# Designing a minibinder for the Thomasclavelia replication terminator protein

The target is the replication terminator protein from Thomasclavelia, or possibly one domain of it.

Target sequence: MKMEAKYTRSILDINNGSIVKLIDEELKKVMVNMFDEGTDDKARTLTVKLTFIPKNDKKEMSVKPVITSKLSPKKSEEIHLFNQVQYDKDTGEVTGFRLQEFTGVVAGQLDLSGDVAEPTQPVCIEIKPKEK

Starting binder: RRYRLREILPLFRDPPLLELIRKYFIDPDVELDPNGSITITFKLRIKKPSDVGEVIFFLSKVLDEVLEELSQ

Modelled complex:
């Protein structure tokens, strides 16, 4: 038995349909994510949260909509970095990490024109577990 | 006072609606806050783009029924 709902005014119709517009905008994000070849086929989640707040001795009502979604992440390739752990020579404790990008270019390698290829400067990131 | 949607849904006398709720909704809750505010949260499962129109339609109907029951 189907529900007959088309000519019943909904709470979602208030304020010129602004709540429906927010839902539609979030659903567009879901659809774009679902059509993205880089994401999986798992179900996505739409969350609709409506908070109704009585105001002015219950003579007024405020409605706060929050519409969010849980999307599937875009599949990415694993990124490999070199890590050099830094130690305090006196205590042996870890003082930090130095992460270095794989560049793929060997210093002194010749390009197709016979010139010495200059390797791209690798990104190096220094991480200290404790500041000061 | 806290209500679970499944405590309210038996008041819906439309079995096809109940099947659609099971298809699209994830454990929805309705909660009355101490200050008299009412928070309604629906989590909707969307498996494919063709579900979108049906989801919106039934979200509207479920919300209207929940609000009507809470207003009594």
């Amino acid at each position: 038995m189907k529900m007959e709902a088309k000519y019943t005014r909904s709470i979602l119709d208030i304020n010129n349909g602004s709540i429906v517009k927010l839902i539609d905008e979030e659903l567009k994000k879901v659809m774009v994510n679902m059509f993205d070849e880089g994401t999986d086929d798992k179900a996505r989640t739409l969350t609709v949260k409506l908070t109704f707040i009585p105001k002015n001795d219950k003579k007024e009502m405020s409605v706060k909509p929050v519409i969010t979604s849980k999307l599937s992440p875009k599949k990415s390739e694993e990124i490999h970095l070199f890590n050099q752990v830094q130690y305090d020579k006196d205590t042996g404790e870890v003082t930090g990490f130095r992460l270095q990008e794989f560049t793929g270019v060997v210093a002194g390698q010749l390009d197709l024109s016979g010139d010495v290829a200059e390797p791209t400067q690798p990104v190096c990131i220094e991480i200290k577990p404790k500041e000061k | 006072r806290r209500y679970r949607l499944r405590e309210i849904l038996p008041l819906f006398r439309d079995p096809p609606l109940l099947e659609l709720i099971r298809k699209y909704f994830i454990d929805p809750d309705v909660e009355l806050d101490p200050n008299g505010s009412i928070t309604i949260t629906f989590k909707l499962r969307i498996k494919k783009p063709s579900d979108v129109g049906e989801v919106i339609f039934f979200l509207s109907k479920v919300l209207d029924e929940v609000l009507e029951e809470l207003s009594q």

All structures and changes in binding described here come from prediction, not from measurement.

1. Problem: The starting binder is the first working design. Its Ile56, in helix 3, rests against target Leu27, and its loop residue Asp14 grazes target Met3. What does D14N/I56T do?

Solution: The pair is predicted to be harmless but no help, and is not kept. Asn14 has no lasting contact, while Thr56 meets target Val20. Position 56 apparently does not require a large hydrophobic side chain.

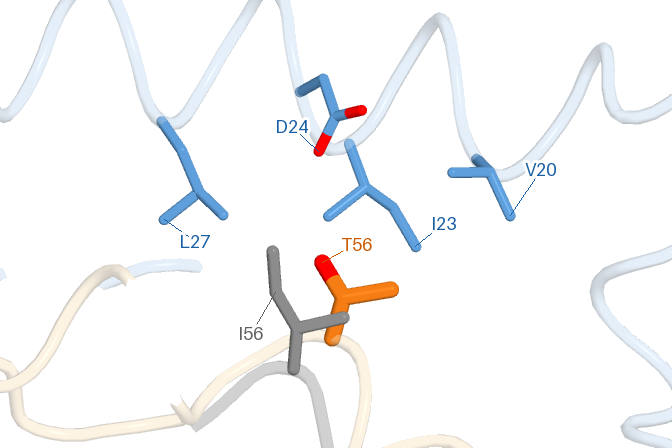
I56T, with the old side chain in gray, the new one in orange, and target Val20, Ile23, Asp24 and Leu27 in blue. In every panel, a dashed line is a polar contact in that particular model; the text follows the consensus of the predictions, so the two can differ.

2. Problem: Lys43, in binder strand 3, lies against target Thr45. In helix 3, Ile56 touches target Leu27 and Ser60 hydrogen-bonds to target Ser10. How does K43I/I56K/S60P fare?

Solution: The modelled interface improves, and this variant becomes the working design. Lys56 now lies against target Asp24, whereas Ile43 and Pro60 make only glancing contacts and strand 3 loses some packing. Placing a positive charge beside an acidic residue is a plausible source of the gain, though no replacement is tested alone.

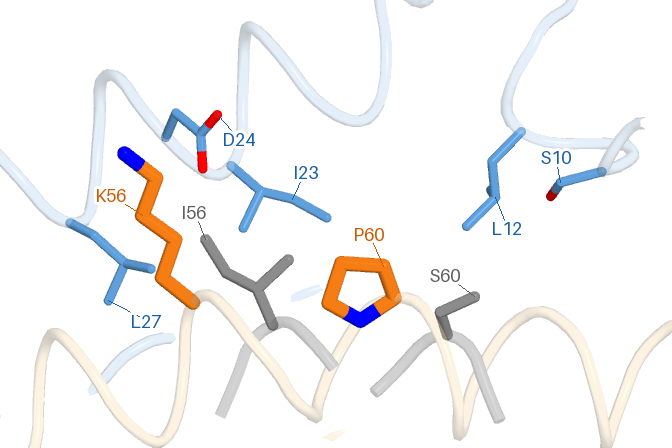
I56K and S60P with target Ser10, Leu12, Ile23, Asp24 and Leu27.

3. Problem: Binder Leu44, in strand 3, shares a backbone hydrogen bond with target Leu46. In helix 3, Val52 and Val55 both contact target Leu27, and Val52 also reaches target Met31. What follows from L44A/V52Y/V55S?

Solution: This variant is predicted to be very harmful and is dropped. The binder can no longer be placed reliably, so its contacts are unknown. Shrinking two hydrophobic side chains while enlarging a third may spoil the fit to this nonpolar surface.

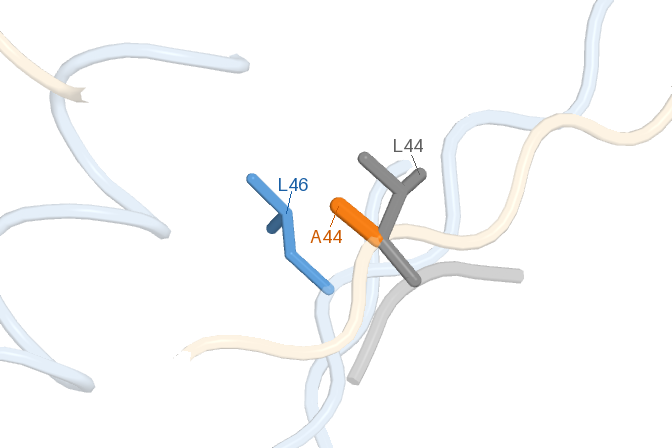
L44A beside target Leu46.

4. Problem: Binder Pro28, in strand 2, has no consistent contact, and loop residue Lys47 only brushes target Met34, Asp41 and Ala43. Does P28A/K47R matter?

Solution: The pair is predicted to be helpful, and both replacements are carried forward. Ala28 still has no regular partner, and Arg47 lightly touches target Met34 and Ala43. These contacts do not explain the gain.

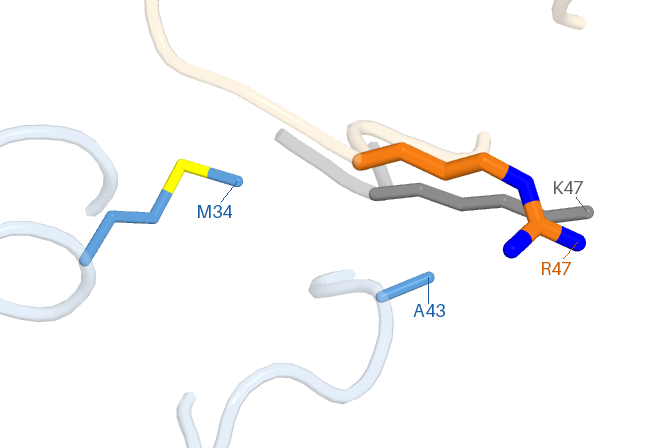
K47R near target Met34 and Ala43.

5. Problem: Binder Leu63, in helix 3, nestles among target Ile11, Leu12 and Leu50. Phe42, in strand 3, bonds to the backbone of target Val48, and loop residue Asn35 skims target Pro54 and Lys58. What is the effect of N35D/F42I/L63T?

Solution: The modelled interface holds about level, so the working design stands. Asp35 and Ile42 keep the earlier contacts. Thr63 retains target Ile11 and Leu12 but loses Leu50, and binder Ile38 stops packing against target Phe52. A new hydrogen bond from binder Asp64 to the backbone of target Ile11 may compensate.

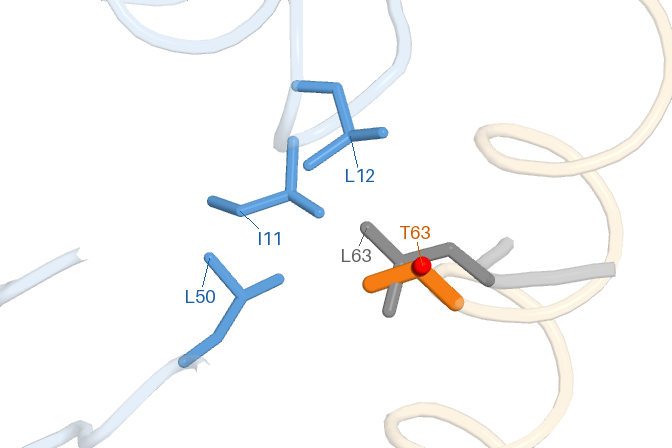
L63T with target Ile11, Leu12 and Leu50.

6. Problem: In binder helix 3, Pro49 sits against target Met34 and Phe35, and Asp64 hydrogen-bonds to target Ser10. Ser37, in strand 3, grazes target Phe52, Ile53 and Pro54. How does S37V/P49M/D64L compare?

Solution: It is predicted to be harmless, without a gain, and is set aside. Val37 settles against target Ile53 and Met49 adds target Met31, while Leu64 touches target Ser10 without the hydrogen bond. Extra nonpolar contact and the lost bond may cancel out.

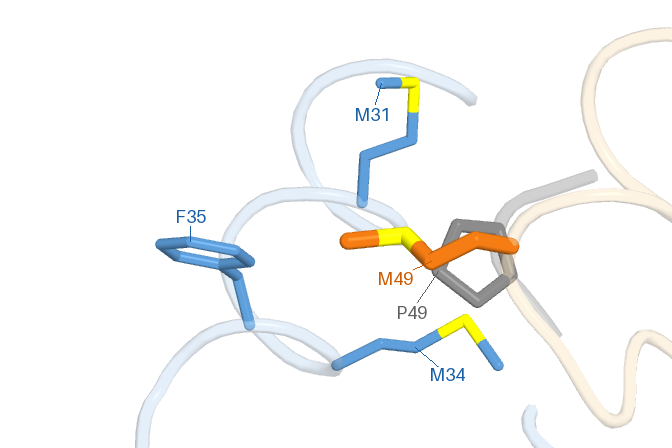
P49M with target Met31, Met34 and Phe35.

7. Problem: Binder Ile43 brushes target Thr45, Leu46 and Thr47, and Leu44 pairs with the backbone of target Leu46. Leu67, in helix 3, contacts target Ile11 and Phe52. What happens with I43L/L44I/L67M?

Solution: The modelled interface is essentially unchanged, and nothing is adopted. These contacts all persist, and Ile44 adds packing against target Leu46. The three sites seem to accept hydrophobic side chains of similar size.

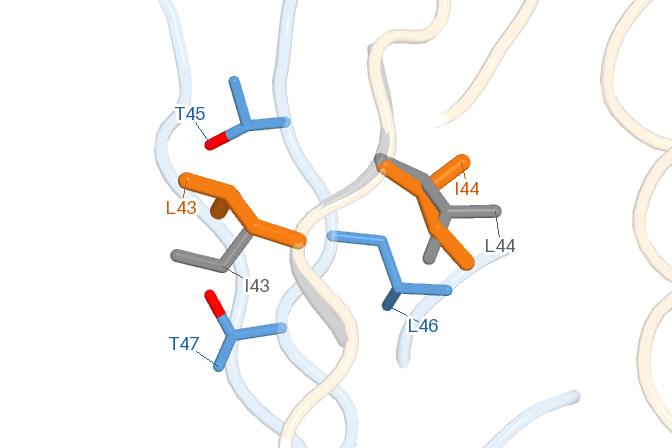
L44I and I43L alongside target Thr45, Leu46 and Thr47.

8. Problem: In binder strand 3, Ile40 bonds to the backbone of target Leu50 and Arg45 leans on target Ala43. Asp14 has no stable contact. What does D14E/I40E/R45W bring?

Solution: The modelled interface deteriorates sharply, and the variant is discarded. No dependable bound arrangement emerges. Glu40 is a reasonable suspect, since burying a charge near target Leu50 and Phe52 would be costly, but the bulky Trp45 could also contribute.

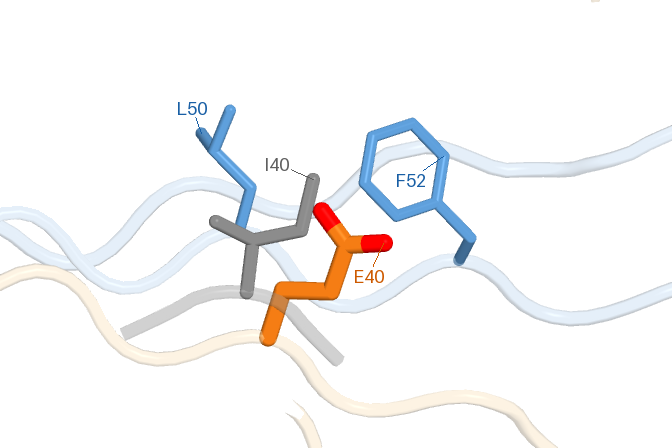
I40E with target Leu50 and Phe52.

9. Problem: Binder Ser37 lightly touches target Phe52, Ile53 and Pro54, while Arg45 rests on target Ala43. What is expected of S37T/R45E?

Solution: The pair is predicted to be harmless, and the working design stays as it is. Thr37 remains in loose contact and Glu45 still meets target Ala43, although binder Lys56 loses its salt bridge to target Asp24. The tolerated charge reversal suggests that position 45 need not be positive.

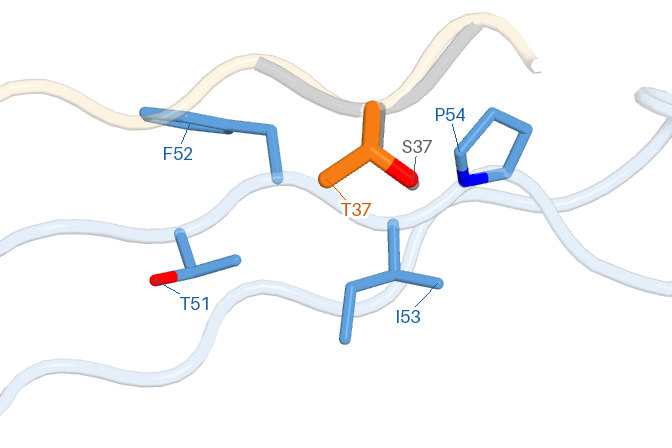
S37T beside target Thr51, Phe52, Ile53 and Pro54.

10. Problem: Binder Ile40 pairs with the backbone of target Leu50, and Leu63 contacts target Ile11, Leu12 and Leu50. How does I40L/L63E turn out?

Solution: It is predicted to be strongly harmful and is rejected. Leu40 keeps the backbone bond and gains target Phe52, but Glu63 has no lasting contact, and binder Asp64 lets go of target Ser10. The likeliest reason is that a carboxylate suits this hydrophobic patch far less than leucine or the uncharged threonine of variant 5, though Leu40 is not cleared.

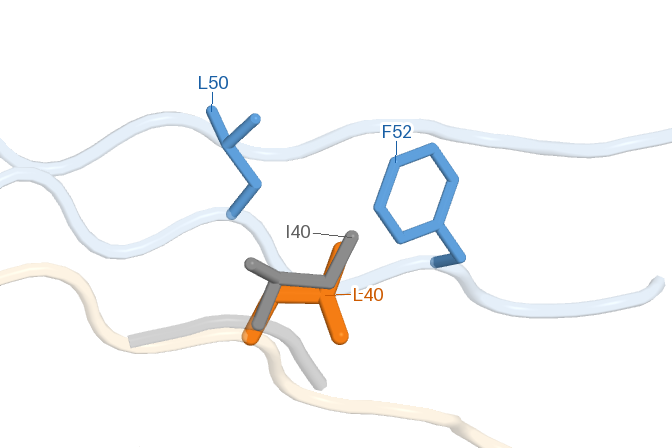
I40L with target Leu50 and Phe52.

11. Problem: Binder Phe42 and Leu44 form backbone bonds with target Val48 and Leu46, respectively. Lys61, in helix 3, has no regular partner. What results from F42I/L44F/K61R?

Solution: The modelled interface deteriorates, so the variant is not retained. Both backbone bonds survive, Phe44 presses against target Leu46, and Arg61 stays unengaged. Some contacts form elsewhere, but binder Ile38 loses its packing with target Phe52, and Asp64 loses target Ser10. Because F42I is tolerated in variant 5, the large ring at position 44 may be what disturbs the fit.

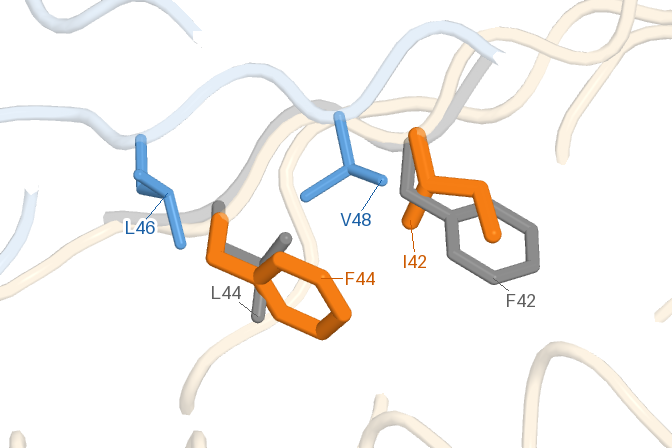
L44F and F42I with target Leu46 and Val48.

12. Problem: Binder Gly36, in strand 3, skims target Phe52 and Pro54. Phe42 pairs with target Val48, and Leu63 lies among target Ile11, Leu12 and Leu50. What does G36D/F42Y/L63F do?

Solution: The modelled interface improves, and all three replacements enter the working design. Asp36 forms a salt bridge with target Lys58, Tyr42 keeps the backbone bond, and Phe63 contacts target Leu12, Val48 and Leu50. Binder Ser37 and Thr41 also gain packing, against target Ile53 and Lys49. Both the charge pair and a better-filled hydrophobic patch could help, but their shares cannot be separated.

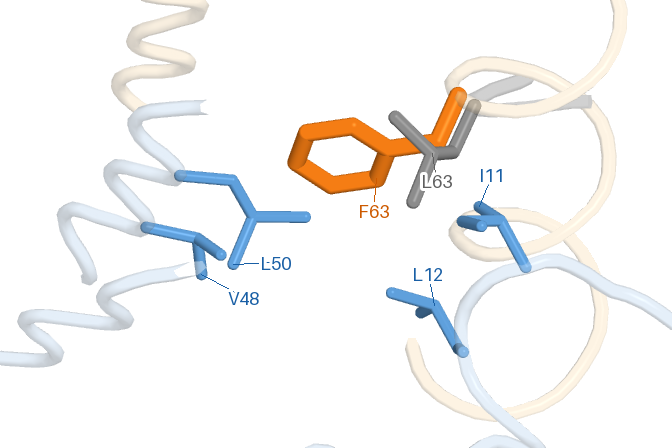
L63F with target Ile11, Leu12, Val48 and Leu50.

13. Problem: Binder Asp36 pairs with target Lys58, and Ile38 holds target Phe52 through a backbone bond and packing. Leu59, in helix 3, grazes target Ile23 and Val48. How does D36V/I38F/L59Y fare?

Solution: The combination is predicted to be very harmful and is dropped. The binder shifts on the target. Val36 cannot make the salt bridge, Phe38 stays with target Phe52, and Tyr59 takes up target Leu27 and Met31, which binder Val52 loses. The missing charge pair and crowding by larger rings may both be responsible.

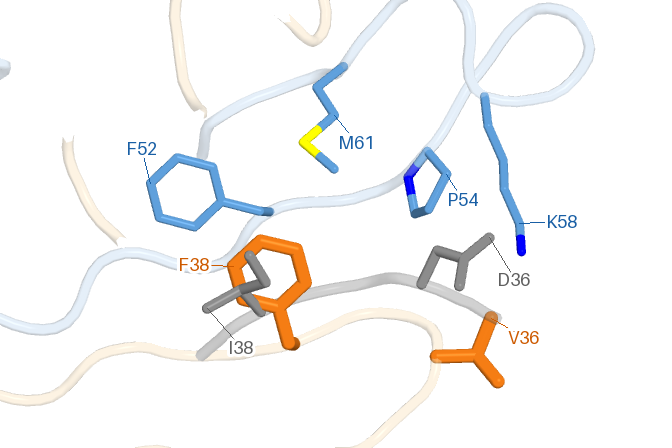
I38F and D36V with target Phe52, Pro54, Lys58 and Met61.

14. Problem: Binder Ile40 bonds to the backbone of target Leu50, Arg45 meets target Ala43, and Pro60 now rests on target Leu12. What comes of I40V/R45Y/P60S?

Solution: The modelled interface deteriorates greatly, and the working design is kept. Val40 preserves the backbone bond and Tyr45 adds target Thr45, but Ser60 only brushes target Ser10 and Leu12, and binder Ile38 and Thr41 lose packing. Smaller side chains at 40 and 60 may loosen the fit, although the contacts only partly explain so large a loss.

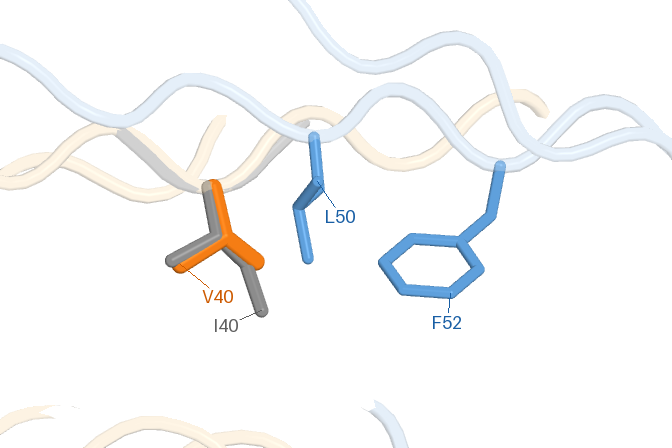
I40V beside target Leu50 and Phe52.

15. Problem: Binder Pro10 and Leu17, in helices 1 and 2, make no sustained contact, whereas Phe63 touches target Leu12, Val48 and Leu50. What is the effect of P10Q/L17V/F63T?

Solution: This variant is predicted to be harmful and is not adopted. Gln10 and Val17 remain unengaged, and Thr63 touches target Ile11 and Leu12 but misses Val48 and Leu50. Threonine roughly matches leucine in variant 5, yet it probably cannot fill the space that phenylalanine does. Effects of the other replacements on the binder's fold remain possible.

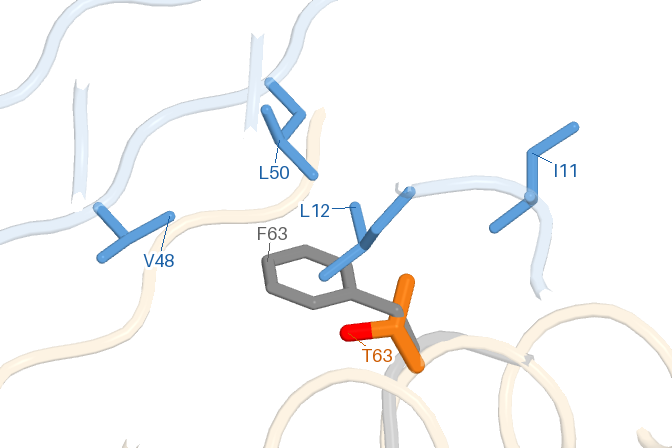
F63T with target Ile11, Leu12, Val48 and Leu50.

16. Problem: Binder Thr39 and Thr41, in strand 3, both lie against target Lys49, and Leu59 skims target Ile23 and Val48. How does T39W/T41D/L59F compare?

Solution: The modelled interface deteriorates severely, and the variant is discarded. Its placement is too uncertain to assign contacts. Although Asp41 could in principle attract target Lys49, removing two strand-favoring threonines may destabilize the pairing, and a ring at 59 may crowd the interface, as suspected in variant 13.

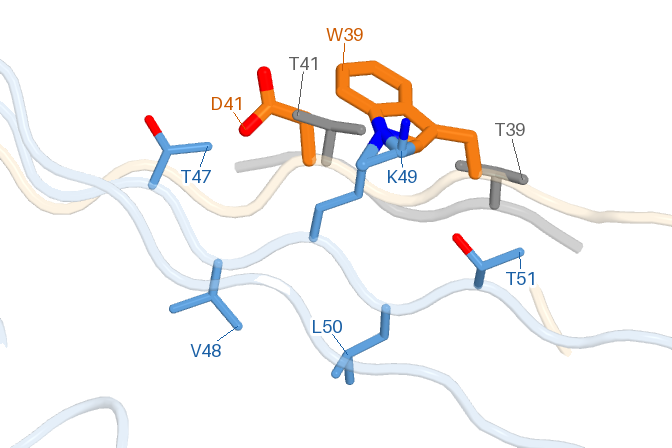
T39W and T41D with target Thr47, Val48, Lys49, Leu50 and Thr51.

The best design overall is variant 12, which carries P28A/G36D/F42Y/K43I/K47R/I56K/S60P/L63F. Its interface is modelled with confidence and is predicted to be far better than that of the starting binder.

Final sequence: RRYRLREILPLFRDPPLLELIRKYFIDADVELDPNDSITITYILRIRKPSDVGEVKFFLPKVFDEVLEELSQ

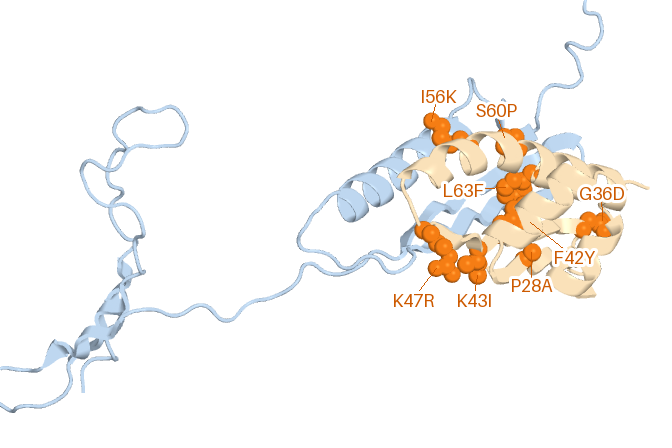
The final complex, with the target in pale blue, the binder in pale orange, and side chains that differ from the start as orange spheres.

The predictions favor a binder that pairs one strand with the target and lays a helix over the neighboring hydrophobic surface. Binder positions 38, 40, 42, 44 and 46 make backbone bonds to target Phe52, Leu50, Val48, Leu46 and Arg44. The favored strand has isoleucine at 38, 40 and 46, a medium aliphatic side chain at 44, and threonines at 39 and 41, while position 42 is more permissive.

On the helix, the predictions favor compact nonpolar residues at 49 and 52 facing target Leu27, Met31, Met34 and Phe35, with methionine also tolerated at 49. Binder Pro60, Phe63 and Leu67 cover the patch around target Ile11, Leu12 and Leu50. Binder Asp36, Lys56 and Asp64 supply polar partners for target Lys58, Asp24 and Ser10.

Because every variant combines replacements, the cautions are inferences. The predictions disfavor negative charge at 40 or 63, aromatic rings at 44 or 59, and drastic size changes around 44, 52 and 55. Even conservative replacements of Ile40 appear only in variants predicted to be very harmful.